The target was adenosylcobinamide amidohydrolase from Brevibacillus.

Target sequence: MQFIKDWYLDVNEKRVLIHYPKGFRACSSAVFGGGISEAKWVLNQYVGKSYLSDNPEEDIRRFVLQNQAIPEQTIGLLTAACVEDVGVSTLKGDEFELCAIVTTGVGNAARAGTVEQRYNAYAAGTINTVVFIDGNLTDGALVNAVITATEAKTIALAEMGISDGEGRGATGTTTDAIVVAATCDQSHYQSVHPYAGTATNLGHAIACAVRDATRMALTHELNRKERRSAE

Starting nanobody, numbered sequentially along its chain: QLQLVESGGGLVQPGGSLRLSCEASGFPIRFLLMGWYRQAPGKQRELVAFIDVLDGTRYADSVKGRFTISRDNAKNTVYLQMNSLRPEDTAIYYCAAIRFVGAEFRRYWGKGTPVTVSS

All structures and binding effects described here were predicted by computation, and none was measured experimentally.

## Design 1: position 105

Changing F to P at position 105, in the nanobody's CDR3 loop, gave a design that scored far below the start. F105 had rested against the target's helical residues L222, K225 and E226, whereas the variant could not be placed reliably on the target. Proline removes an aromatic ring and restricts the backbone, and either might have mattered in this particular sequence. The start remained the current lead.

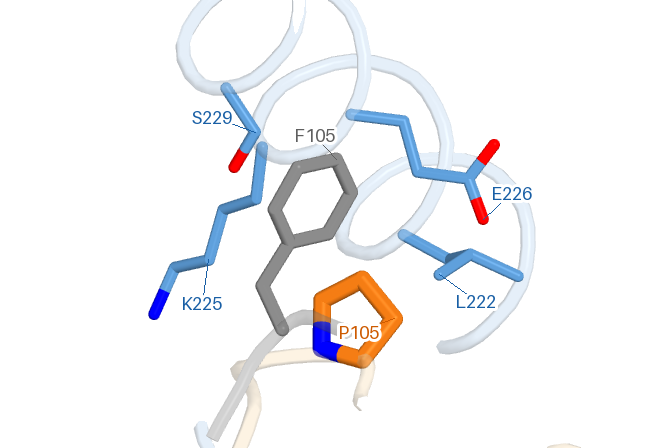
F to P at position 105, with the old side chain in gray, the new one in orange and target residues L222, K225, E226 and S229 in blue. The close-ups each come from a single predicted structure, whose polar contacts are dashed; the description keeps to bonds found in a majority of the models.

## Design 2: position 100

With F to Y at position 100 in CDR3, the design scored far below the current lead. F100 had nestled among the target's V106, I162, L218, E221 and L222, and the tyrosine version had no dependable binding arrangement. Tyrosine adds only a hydroxyl, so this largely hydrophobic site probably lacked room or a hydrogen-bond partner for it. F100 stayed.

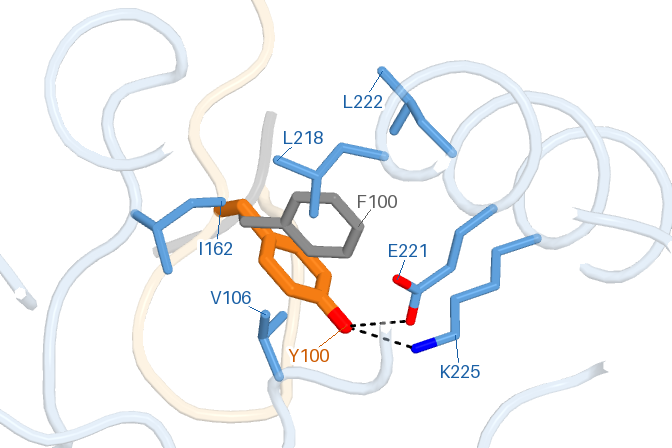
F to Y at position 100, among target residues V106, I162, L218, E221, L222 and K225.

## Design 3: position 56

The substitution G to T at position 56, in CDR2, scored above the current lead and was carried forward. Neither residue touched the target consistently, so the contacts did not explain the gain. Threonine allows fewer backbone conformations than glycine and may have steadied the loop.

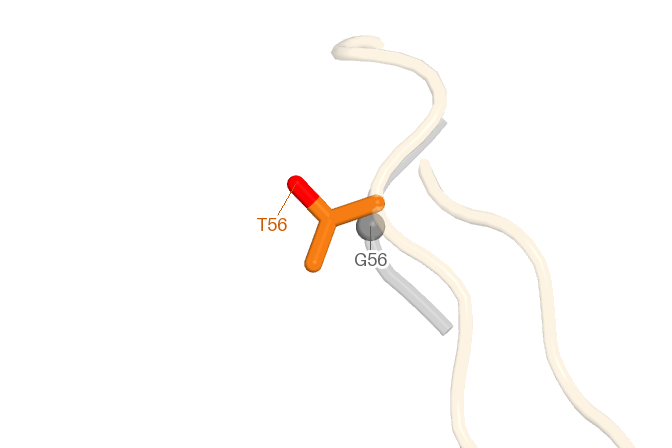
G to T at position 56, with no target residue near enough to draw.

## Design 4: position 105

Made alongside T56, F to P at position 105 scored above the current lead and was kept. In this background F105 had lain against the target's K225, E226 and S229, and proline retained K225 and E226. Elsewhere, binder F31 gained contact with target R215, while binder F50 and A103 lost theirs with target E226 and G107, respectively.

This design differed from design 1 only at position 56, so the effect of proline appeared to depend on a residue in another loop. The contacts did not reveal how, but a substitution's result in one background need not hold in the next.

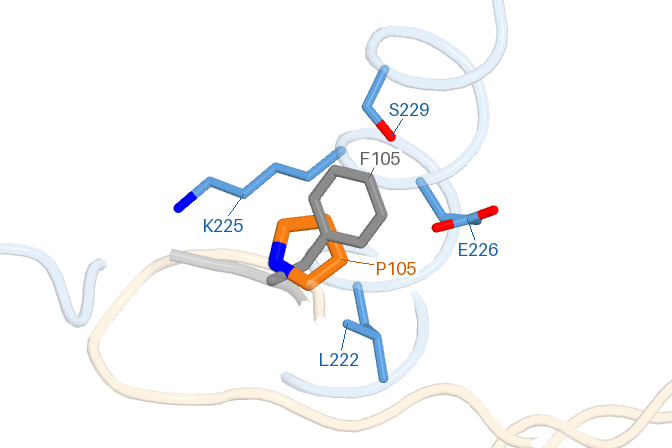
F to P at position 105, beside target residues L222, K225, E226 and S229.

## Design 5: position 30

In CDR1, R to S at position 30 scored below the current lead, so R30 was retained. The arginine had sat near the target's R215, another positive charge, while serine made no lasting contact. Removing a likely repulsion might have been expected to help, and the contacts left the drop unexplained.

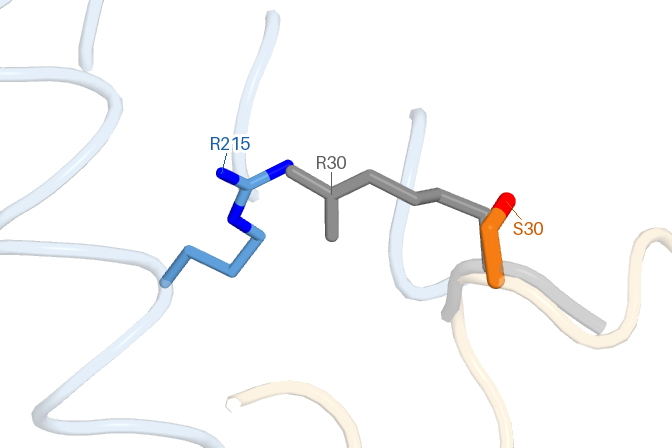
R to S at position 30, near target R215.

## Design 6: position 52

A design carrying D to L at position 52, in CDR2, scored far below the current lead and was set aside. D52 had touched the target's T219 and hydrogen-bonded to its N223; with leucine, the modelled complex was uncertain. Leucine is roughly similar in shape, but its side chain cannot hydrogen-bond, which suggested that polarity mattered here.

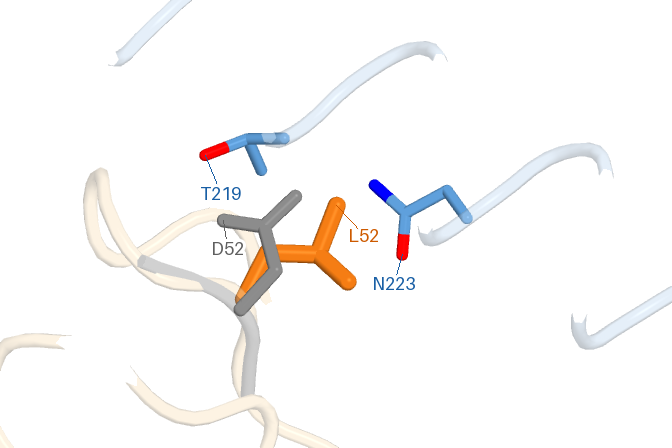
D to L at position 52, overlaid on the earlier design's pose with target T219 and N223.

## Design 7: position 107

R to K at position 107, in CDR3, scored far below the current lead. R107 had formed a salt bridge with the target's E226, and the lysine variant yielded no trustworthy placement. Positive charge alone seemed insufficient, perhaps because arginine reaches farther and its flat guanidinium group can engage both carboxylate oxygens. The lead kept R107.

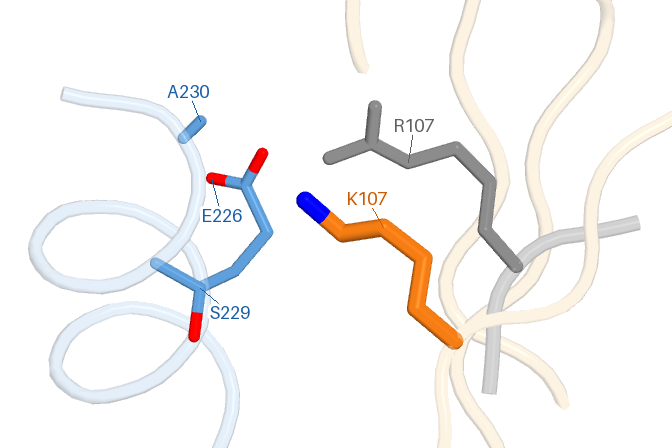
R to K at position 107, with target residues E226, S229 and A230.

## Design 8: position 31

After F to I at position 31 in CDR1, the design scored far below the current lead and was dropped. F31 had lain across the target's E159, M160 and R215, but with isoleucine the nanobody's position became unclear. The shorter, branched side chain probably could not cover the surface spanned by the ring.

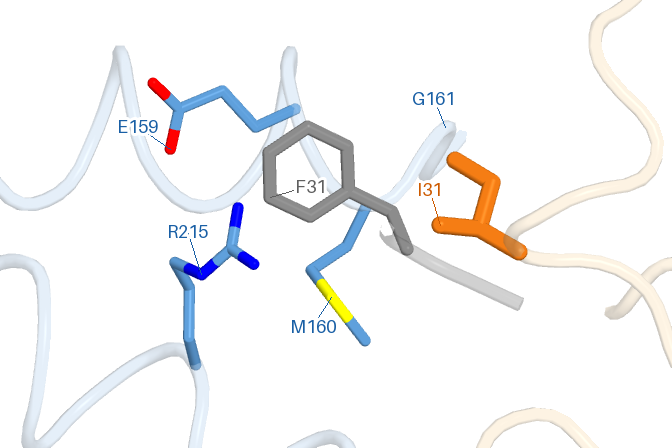
F to I at position 31, facing target residues E159, M160, G161 and R215.

## Design 9: position 101

Substituting V to D at position 101, in CDR3, produced a design that scored above the current lead. Neither side chain had a persistent partner on the target, so no direct contact accounted for this. Aspartate may have suited a water-exposed position or the local turn better than valine. D101 joined T56 and P105 in the lead.

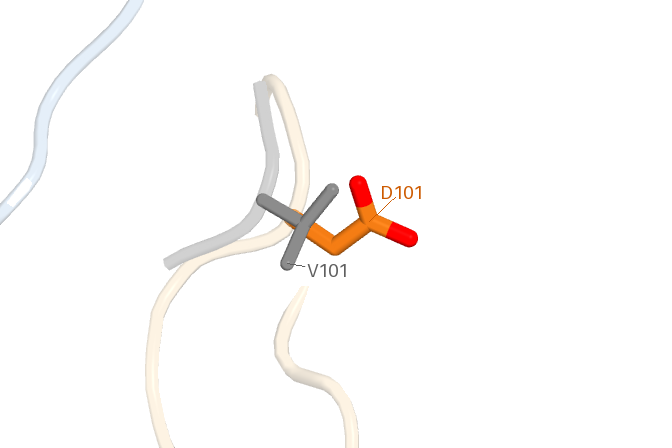
V to D at position 101, with no target residue within drawing distance.

## Design 10: position 52

D to Q at position 52 scored far below the current lead, which was unchanged. Where aspartate had met the target's T219 and N223, glutamine gave no reliable model of the complex. Glutamine can hydrogen-bond, so polarity alone did not seem enough. Together with the leucine result, this pointed to aspartate's short reach, its negative charge, or both.

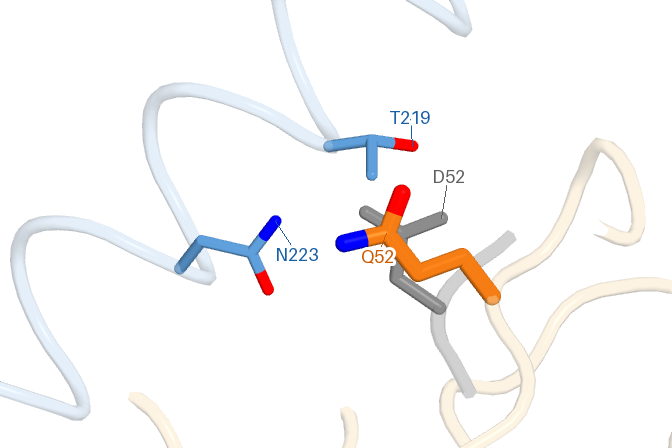
D to Q at position 52, next to target T219 and N223.

## Design 11: position 58

With R to K at position 58 in CDR2, the design scored about level with the current lead, and R58 stayed. Arginine had been close to the like-charged target residue R227, while lysine had no regular contact. Unlike at position 107, the lead had no salt bridge here to disturb, which may explain the tolerance.

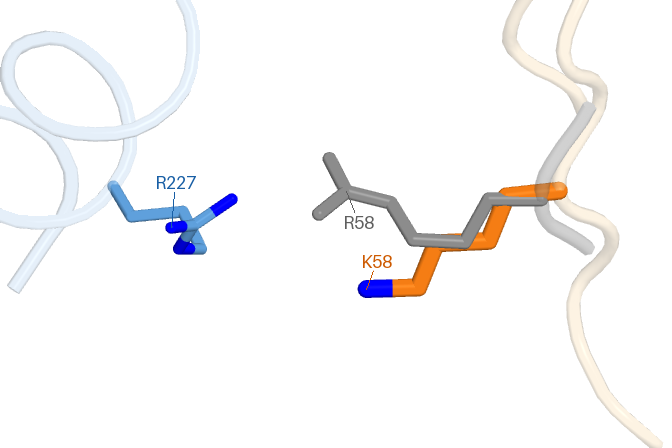
R to K at position 58, near target R227.

## Design 12: position 99

The CDR3 substitution R to F at position 99 scored far below the current lead and was not kept. R99 had hydrogen-bonded to the backbone of target G161, whereas phenylalanine only grazed target L222. Binder F27 also lost its contact with G161, although the framework residue Y37 gained a hydrogen bond to target E226. That new bond apparently did not compensate for losing hold of the target's loop.

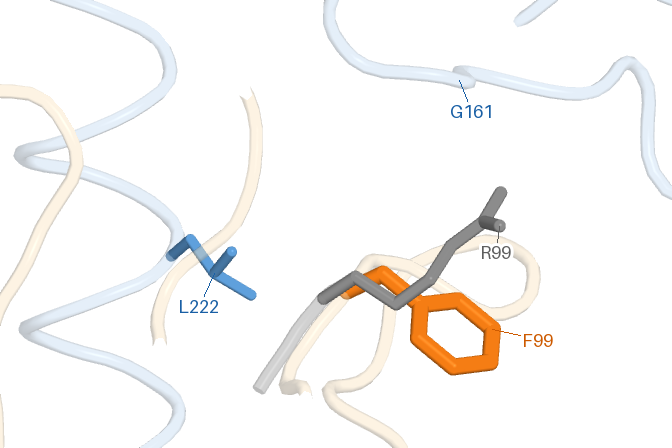
R to F at position 99, with target G161 and L222.

## Design 13: position 107

Changing R to Q at position 107 left the design scoring far below the current lead, so arginine remained. Neutral glutamine could not reproduce the salt bridge to target E226, and no convincing bound structure emerged. Taken with the lysine result, this suggested a need for both arginine's charge and its geometry.

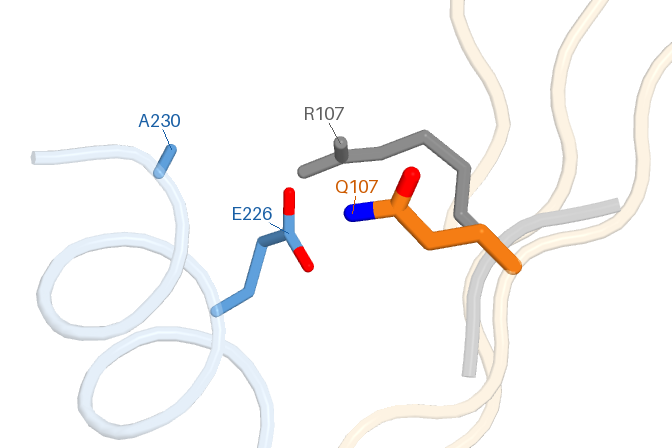
R to Q at position 107, overlaid on the earlier design's pose with target E226 and A230.

## Design 14: position 58

R to L at position 58 scored below the current lead and was discarded. Leucine removed the positive charge near target R227 but formed no stable contact, so the interface offered no clear explanation. Since lysine had been tolerated, this position may have preferred a long, charged side chain to a hydrophobic one.

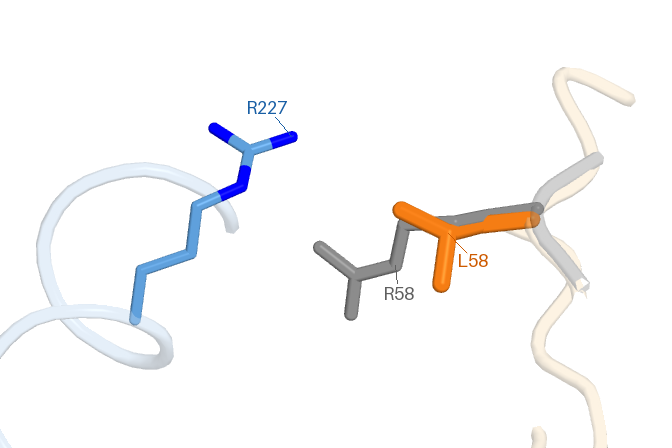
R to L at position 58, beside target R227.

## Design 15: position 105

The reversal P to F at position 105 scored far below the current lead, and proline stayed. Phenylalanine kept the contacts with target K225 and E226 and added S229. Binder F50 also regained contact with E226, binder R58 formed a salt bridge to it, and binder R107 hydrogen-bonded to S229. These added contacts did not explain the decline. In agreement with design 4, proline may have favored a more suitable loop shape once T56 was present.

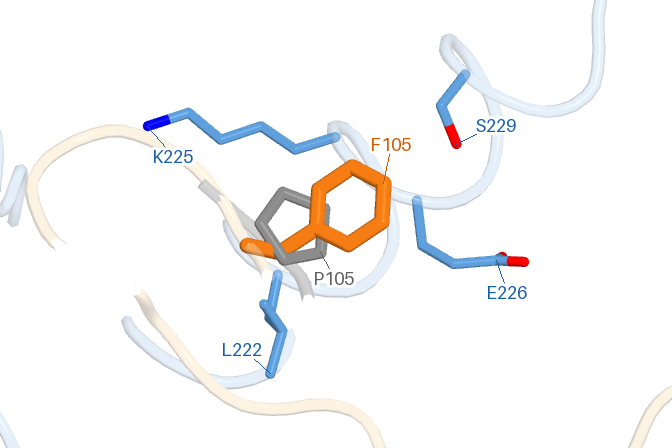
P to F at position 105, with target residues L222, K225, E226 and S229.

## The best design and what the predictions favored

The best design combined G to T at position 56, V to D at position 101 and F to P at position 105. It scored far above the start, and its interface was predicted with confidence.

Final sequence: QLQLVESGGGLVQPGGSLRLSCEASGFPIRFLLMGWYRQAPGKQRELVAFIDVLDTTRYADSVKGRFTISRDNAKNTVYLQMNSLRPEDTAIYYCAAIRFDGAEPRRYWGKGTPVTVSS

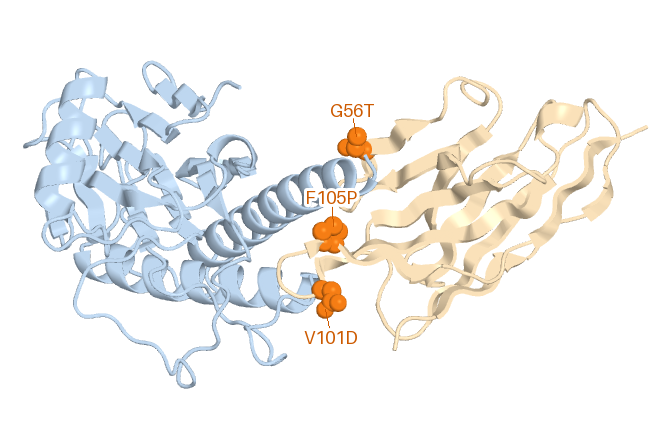
The whole final complex, with the target in pale blue, the binder in pale orange and the side chains that differ from the start as orange spheres.

The predictions favored a binder that engaged both the target's helix from R215 to E226 and its segment from E159 to I162. For packing, they preferred phenylalanine at binder positions 31 and 100. For polar contacts, they preferred D52 facing target N223, R99 reaching the backbone of target G161, and R107 paired with target E226. Binder F27, L33, V53, L54 and I98 supplied further packing but were never varied.

The predictions also favored T56 and D101, which made no steady contact, and P105 when T56 was present. They argued against even conservative substitutions such as tyrosine at 100 or lysine at 107, and against isoleucine at 31, leucine or glutamine at 52, phenylalanine at 99 and glutamine at 107. They also disfavored serine at 30 and leucine at 58, even though each removed a positive charge near a target arginine.